# Changing a nanobody against translation initiation factor IF-3

The target is translation initiation factor IF-3 from Cbunavirus, possibly a single domain of it.

Target sequence: MNRKTIRAKDVPALQCKTGFIVQRAEADYTIVIRKPNLGEEFQLVDADGKPVSFMSIETAARLLRHIPIRDMRLQML

Starting nanobody, numbered sequentially along the chain: EVQLVESGGGVVQPGRSLRLSCAASGFTLSEYAVHWVRQAPGKGLEWIGNIFFGGFQNYNPSLKSLVTISRDDSTNTLYLQMNSLRAEDTAIYYCAKLLRTTVDDTDPGYFDYWGKGTLVTVSS

Co-folded model of the target and the binder:
């Protein structure tokens, strides 16, 4: 199923509770943010609607710690 | 049309500070990772760092104590503050980005958009 998307500029307006680091391939990770209460999930995208990506889990995790979330999860292939 | 224009270079004495600017047009800086890169005479490209939304910064560990990257979203302008300049900091300084937003791709060989650069000469 396709997720809804969120552009980086709109992330501060979400009350995010869970951030997922989602592996798409070797050295290719994206971020999905879930609202509380098993609510909507949002793919983090750029202005062109393409997923923001990372080559390492470490950088993705640092970004998630930079935003106010309660939980961080890793979703490997 | 994506365009990046660097400015603020010049001749400076060792130990002094300098702030470079990168004016961006055709895209919103805060939605992409935008990078500073330099090339010293006769050397390859050296990644300095980048900044992403919310002020999320990443730096080359060897340069982290000497530089600060910032952004002014109202003017769509990226900055590089350099302190305690040394002769080895003499280089052409560029801002650059990938076509896609890969936040931690630091290999300048893959960057798609570049400015023309601004020359910094540190003269003893």
């Amino acid at each position: 199923m396709n997720r809804k998307t969120i552009r980086a500029k709109d992330v501060p307006a979400l009350q995010c509770k869970t951030g997922f680091i989602v592996q798409r391939a070797e050295a290719d990770y994206t971020i999905v943010i879930r609202k509380p209460n098993l609510g909507e999930e949002f793919q983090l995208v750029d202005a062109d609607g393409k997923p923001v990506s990372f080559m390492s889990i470490e950088t993705a995790a640092r970004l998630l710690r930079h935003i106010p979330i309660r939980d961080m999860r890793l979703q490997m292939l | 049309e994506v365009q990046l224009v660097e400015s603020g270079g010049g001749v400076v004495q060792p130990g002094r500070s300098l702030r470079l600017s990168c004016a961006a047009s055709g895209f919103t800086l805060s939605e992409y990772a935008v990078h500073w890169v330099r090339q010293a005479p006769g050397k390859g490209l050296e990644w300095i760092g980048n900044i992403f939304f919310g002020g999320f910064q990443n730096y080359n560990p060897s340069l982290k104590s000497l530089v600060t990257i910032s952004r002014d979203d109202s003017t769509n302008t990226l900055y590089l503050q350099m302190n305690s300049l040394r002769a080895e900091d003499t280089a052409i300084y560029y801002c650059a980005k990938l076509l896609r937003t890969t936040v931690d791709d630091t290999d300048p060989g893959y960057f798609d958009y570049w400015g023309k650069g601004t020359l910094v000469t540190v003269s003893s």

Every structure and outcome here comes from computation, and nothing has been measured in an experiment.

## Phe53 to Val

Q: What happens when the binder's Phe53, in CDR2, changes to Val?

A: The variant ranks far worse than the parent, the best design so far. Phe53 rests against the target's Ala8, Leu63 and Ile67, whereas with Val the binder cannot be placed reliably. Val is also hydrophobic but is probably too short to span this patch. Phe53 stays.

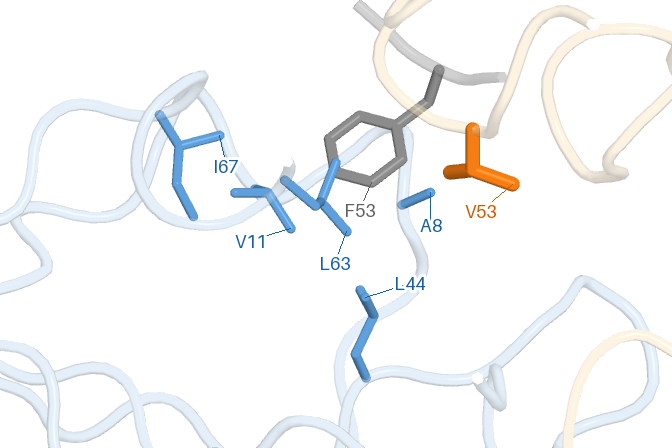
Phe53 to Val, laid onto the parent's pose, with the old side chain gray, the new one orange, and target Ala8, Val11, Leu44, Leu63 and Ile67 blue. Only one of the repeated predictions is pictured each time, with dashes for its possible hydrogen bonds; some don't hold up in repeat predictions, and the text doesn't count them.

## Asp105 to Gly

Q: How does the binder fare with Asp105 to Gly in CDR3?

A: It ranks about the same, and the parent is kept. Asp105 lies against target Met55, which Gly only grazes. Elsewhere, binder Tyr32 gains packing against target Asp48, binder Lys97 forms a salt bridge with that aspartate, and the backbone of binder Leu99 hydrogen-bonds to target Lys50. These gains may offset a small loss.

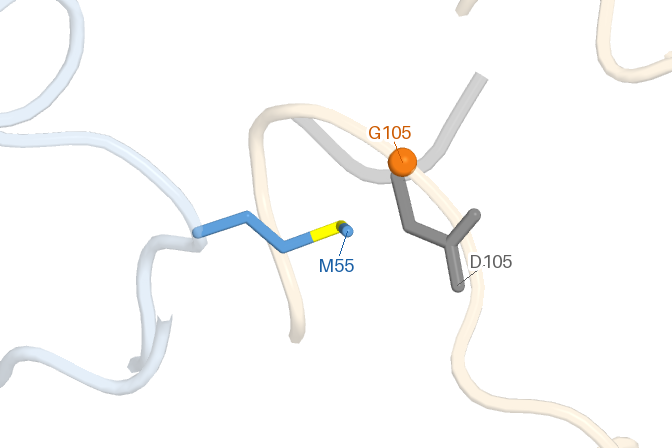
Asp105 to Gly beside target Met55.

## Asn58 to Asp and Thr102 to Ile

Q: What comes of pairing Asn58 to Asp in CDR2 with Thr102 to Ile in CDR3?

A: The pair ranks worse and is dropped. At binder position 58, a hydrogen bond to target Arg62 becomes a salt bridge. Binder Thr102 hydrogen-bonds to target Ser53 and leans on Met55, while Ile only brushes them. Neither change can be blamed separately, but a new salt bridge evidently does not guarantee a better design.

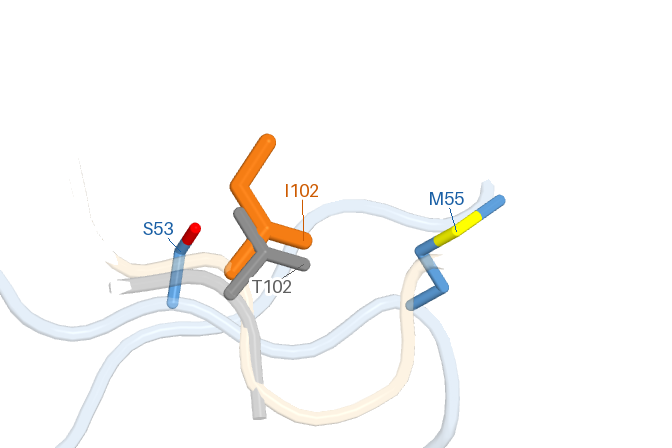
Thr102 to Ile with target Ser53 and Met55.

## Phe52 to His

Q: Where does Phe52 to His, in CDR2, leave the design?

A: Far worse in rank, so Phe52 remains. Its ring covers the target's Val52 and Leu63, and the His variant has no dependable predicted arrangement on the target. His keeps a flat ring but brings polar nitrogens, which probably suit these nonpolar neighbours poorly.

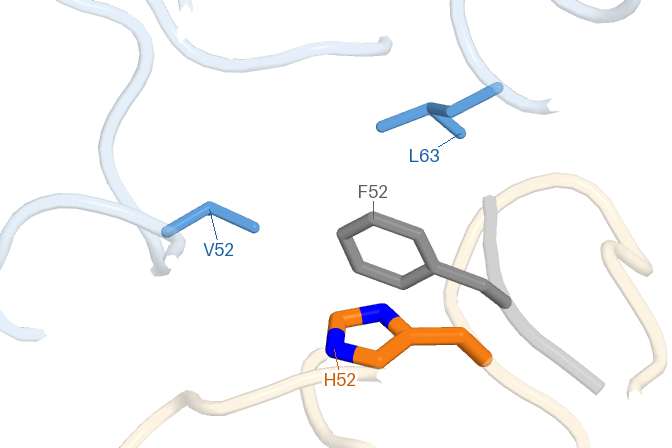
Phe52 to His with target Val52 and Leu63.

## Phe52 to Leu

Q: And if the change at that position is Phe52 to Leu?

A: This too ranks far worse and is discarded. The modelled complex becomes too uncertain to say whether Leu reaches target Val52 and Leu63. Taken with His, this suggests that the site needs the size, flatness and nonpolar character of Phe together.

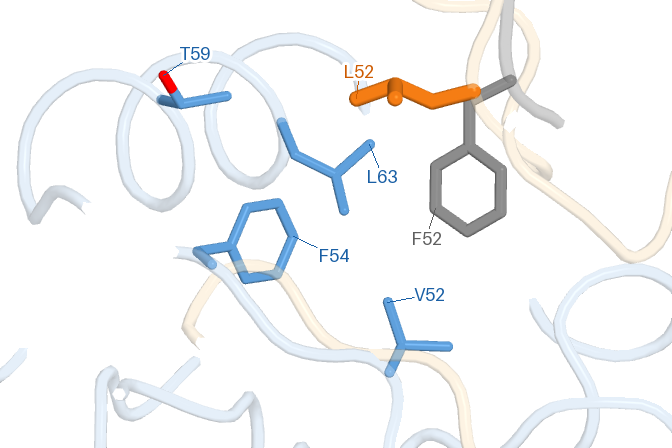
Phe52 to Leu, laid onto the parent's pose, with target Val52, Phe54, Thr59 and Leu63.

## Glu31 to Pro

Q: What does Glu31 to Pro do in CDR1?

A: It ranks far worse, and Glu31 is retained. Glu forms a salt bridge with target Arg7 and touches Ala47, while the Pro variant yields no trustworthy pose. Pro removes the charge and also restricts the backbone, so either effect could be responsible.

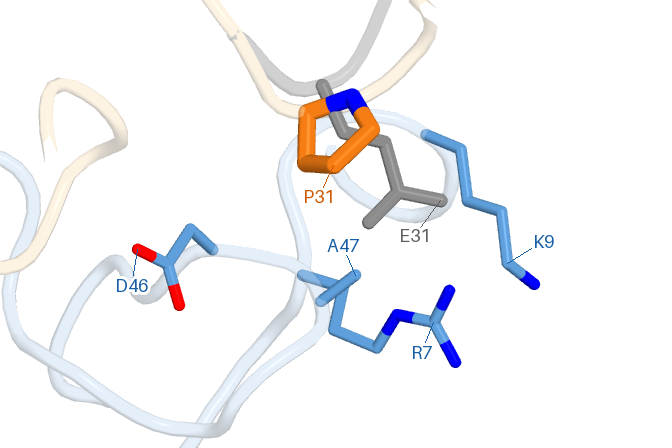
Glu31 to Pro, laid onto the parent's pose, with target Arg7, Lys9, Asp46 and Ala47.

## Asp105 to Thr

Q: How does Asp105 to Thr, in CDR3, compare with the parent?

A: The two rank about level, so the parent stands. Thr makes only glancing contact with target Met55, where Asp rests against it. As with Gly, losing the negative charge here seems to cost little.

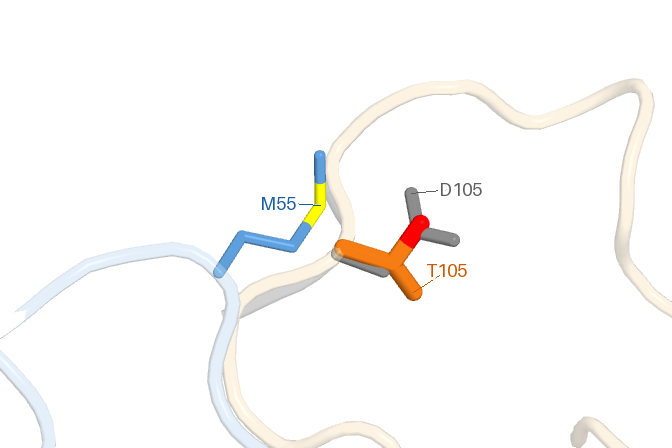
Asp105 to Thr beside target Met55.

## Phe53 to Tyr

Q: What follows from Phe53 to Tyr, which adds a hydroxyl to this CDR2 ring?

A: The design ranks far worse and is set aside. The parent's fit against target Ala8, Leu63 and Ile67 gives way to an uncertain placement. The hydroxyl may crowd this nonpolar patch, or be buried without a hydrogen-bonding partner.

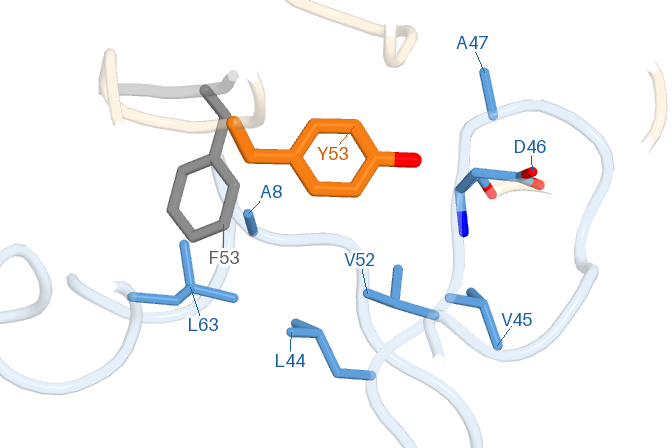
Phe53 to Tyr with target Ala8, Leu44, Val45, Asp46, Ala47, Val52 and Leu63.

## Gln57 to Thr and Thr102 to Ile

Q: What comes of pairing Gln57 to Thr in CDR2 with Thr102 to Ile in CDR3?

A: This variant ranks better and becomes the parent, with both changes carried forward. Binder position 57 keeps its backbone hydrogen bond to target Arg62. Binder Ile102 lies against target Met55 but lacks the hydrogen bond that Thr makes to Ser53.

A nonpolar side chain is a plausible partner for methionine, and the branched Thr57 might steady the local backbone. However, Ile102 also appears in the earlier pair that ranks worse, and neither change is tested alone, so the credit belongs to the combination.

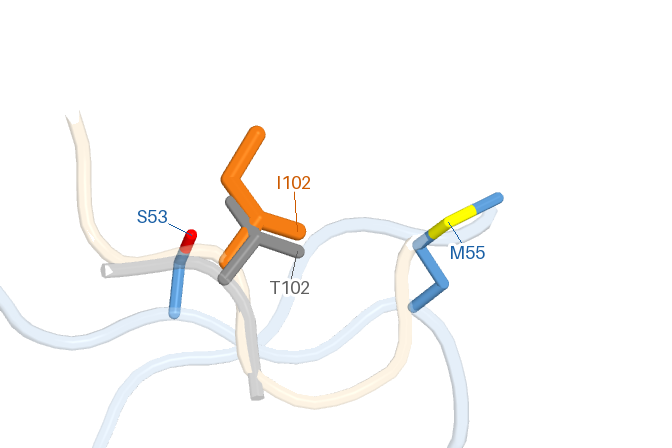
Thr102 to Ile with target Ser53 and Met55.

## Phe56 to Tyr

Q: How does the new parent respond to Phe56 to Tyr in CDR2?

A: The result ranks far worse, and Phe56 stays. Phe lies along a target helix, against Thr59, Arg62, Leu63 and His66. With Tyr, no convincing complex emerges, perhaps because this snug site cannot accommodate an added polar group.

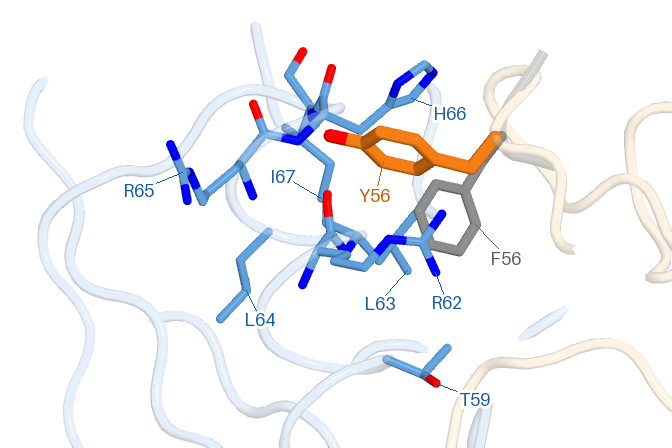
Phe56 to Tyr, laid onto the parent's pose, with target residues including Thr59, Arg62, Leu63 and His66.

## Phe56 to Ser

Q: What about a smaller side chain there, with Phe56 to Ser?

A: Ser also ranks far worse and is not kept. The binder's position is again unresolved. A small polar side chain presumably cannot replace the broad surface that Phe presents to target Thr59, Arg62, Leu63 and His66.

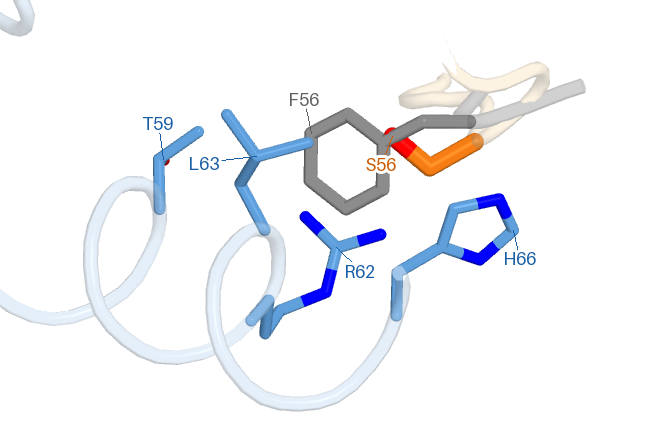
Phe56 to Ser, laid onto the parent's pose, with target Thr59, Arg62, Leu63 and His66.

## Phe53 to Thr

Q: How does Phe53 to Thr fare in CDR2?

A: It ranks far worse, leaving the parent unchanged. In this parent Phe53 sits against target Ala8 and Lys9, and the Thr variant has no reliable placement. Together, Val, Tyr and Thr suggest that the position needs a large ring without a polar tip.

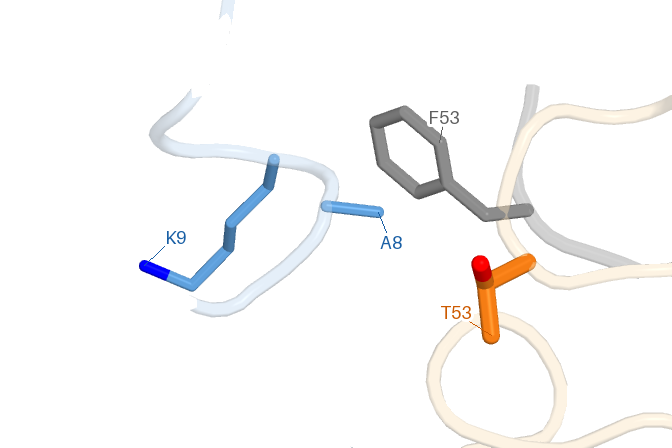
Phe53 to Thr, laid onto the parent's pose, with target Ala8 and Lys9.

## Arg100 to Tyr

Q: What is the effect of Arg100 to Tyr in CDR3?

A: The variant ranks far worse, so Arg100 remains. Arg has no consistent target contact in the parent, yet with Tyr the predicted complex loses its certainty. The contacts do not explain this, though an effect on the shape of CDR3 is possible.

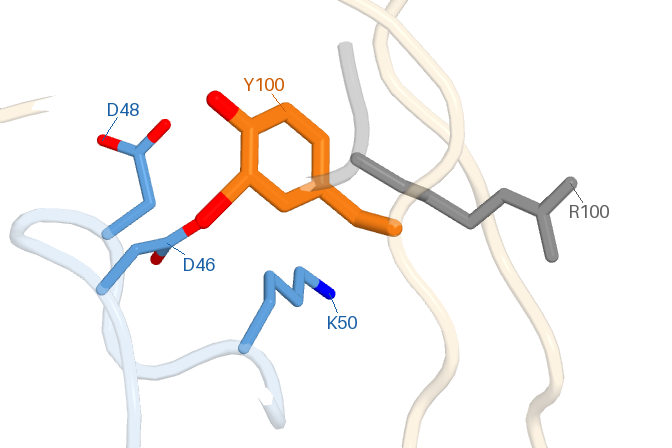
Arg100 to Tyr with target Asp46, Asp48 and Lys50.

## Ser30 to Asp

Q: What is the effect of Ser30 to Asp in CDR1?

A: The design ranks better, and Asp30 joins the parent. Neither Ser nor Asp holds a lasting contact with the target, so contacts offer no explanation. The added charge might act at a distance or influence the loop that carries binder Glu31.

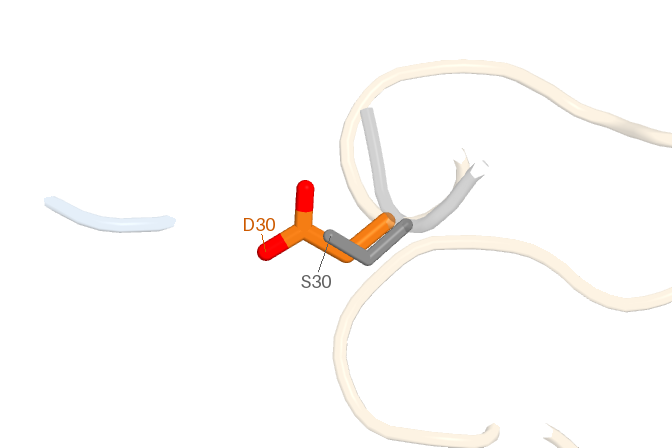
Ser30 to Asp, with no target residue near enough to be drawn.

## Asp105 to Leu

Q: Where does Asp105 to Leu, in CDR3, place the design?

A: It ranks better and takes over as the parent. Like Asp, Leu rests against target Met55. The gain comes even though binder Thr101 no longer packs against target Asp46, nor binder Ile102 against target Met55.

Gly and Thr hardly reach Met55 and leave the ranking level, albeit in an earlier parent. The likely benefit is therefore a nonpolar side chain long enough to meet the methionine, more than the removal of charge.

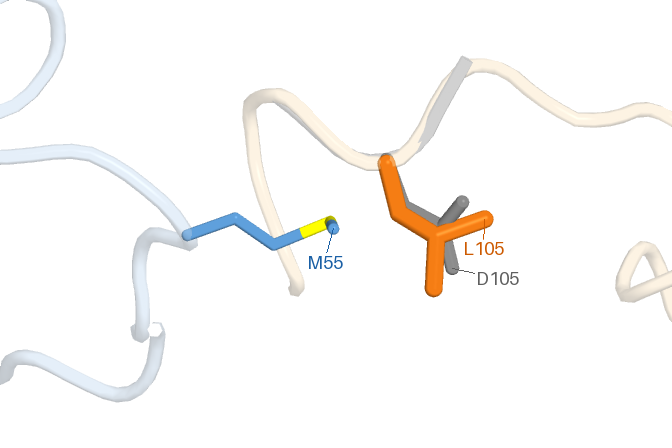
Asp105 to Leu beside target Met55.

## Val103 to Leu

Q: What happens with Val103 to Leu, nearby in CDR3?

A: This one ranks worse, and Val103 is kept. Leu preserves the backbone-to-backbone hydrogen bond with target Ser53 and the contact with Phe54, and also reaches Val52. Binder Tyr32 and Thr101 gain packing against target Asp48 and Asp46, respectively, and binder Arg100 no longer sits close to the like-charged target Lys50, as it does in this parent. These shifts look favorable, so they do not account for the outcome.

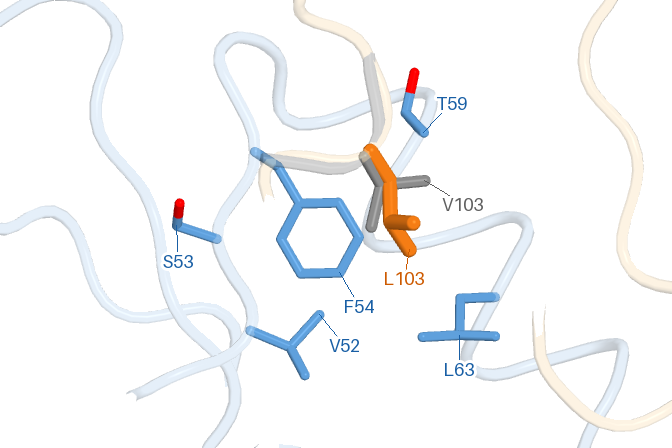
Val103 to Leu with target Val52, Ser53, Phe54, Thr59 and Leu63.

## Thr57 to Lys

Q: How does Thr57 to Lys, in CDR2, compare with the parent?

A: Lys ranks worse, so Thr57 stays. The backbone hydrogen bond to target Arg62 persists, and binder Tyr32 gains packing against target Asp48. Binder Arg100 trades one positive target neighbour, Lys50, for another, Arg24, and hydrogen-bonds to target Ser53. No contact clearly explains the decline, though extra positive charge in the vicinity of Arg62 or the loss of Thr's branching could contribute.

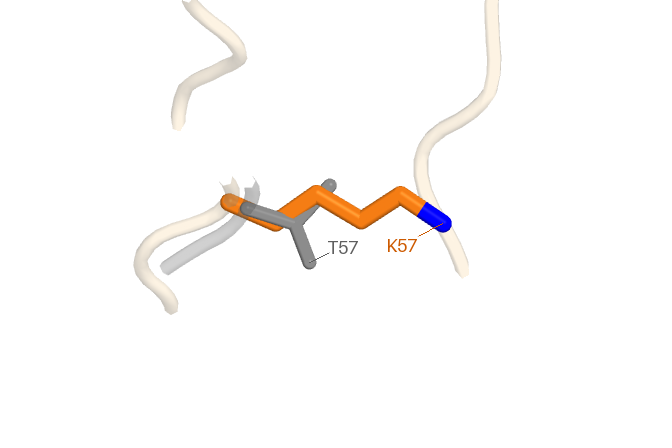
Thr57 to Lys, with no target residue near enough to be drawn.

## Phe56 to Leu

Q: What does Phe56 to Leu do in CDR2?

A: It ranks worse and is not carried forward. Leu still meets target Arg62 and Leu63 but gives up Thr59 and His66, while binder Val103 picks up contact with Thr59. The setback is smaller than with Tyr or Ser in an earlier parent, suggesting that a nonpolar side chain does part of the job and the Phe ring covers the helix more fully.

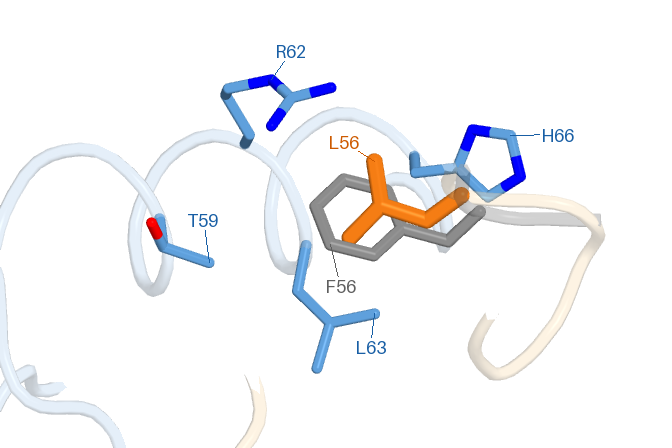
Phe56 to Leu with target Thr59, Arg62, Leu63 and His66.

## Ser30 to Asp, Gln57 to Thr, Thr102 to Ile and Asp105 to Leu together

The best design overall carries these four changes. It ranks far better than the starting nanobody, and its interface is predicted with confidence.

Final sequence: EVQLVESGGGVVQPGRSLRLSCAASGFTLDEYAVHWVRQAPGKGLEWIGNIFFGGFTNYNPSLKSLVTISRDDSTNTLYLQMNSLRAEDTAIYYCAKLLRTIVDLTDPGYFDYWGKGTLVTVSS

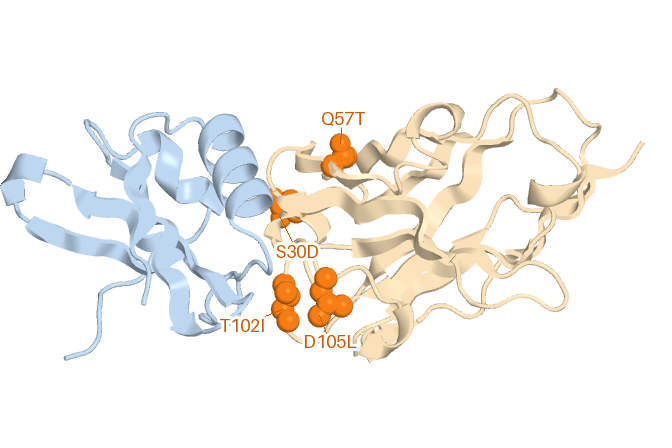
The whole final complex, with the target pale blue, the binder pale orange and the side chains that differ from the start as orange spheres.

## What this target wants from a binder

The predictions favor Phe at binder positions 52, 53 and 56. Phe52 covers target Val52 and Leu63, Phe53 meets target Ala8 and Lys9, and Phe56 lies along the target helix from Thr59 to His66. Around them, the backbones of binder Gly54 and Thr57 hydrogen-bond to target His66 and Arg62, respectively, and binder Asn58 also bonds to Arg62.

In CDR1, they favor acidic side chains: Glu31 pairs with target Arg7, and Asp30 helps without a steady contact. Binder Tyr32, never varied, meets the target loop from Asp46 to Asp48.

In CDR3, binder Thr101 and Val103 pair with the backbone of target Ser53, and binder Asp104 hydrogen-bonds to target Met55, Ser56 and Thr59. Of these binder positions only 103 is varied, and Val ranks better than Leu. The predictions also favor a sizeable nonpolar residue, Leu, at binder position 105 beside target Met55, and Thr57 with Ile102 as a pair.

They disfavor shrinking the binder's three CDR2 rings or adding polarity to them, as well as Pro at 31, Lys at 57, Tyr at 100, and Asp58 combined with Ile102. Extra contacts alone do not promise stronger predicted binding, and a residue with no steady contact is not necessarily free to change.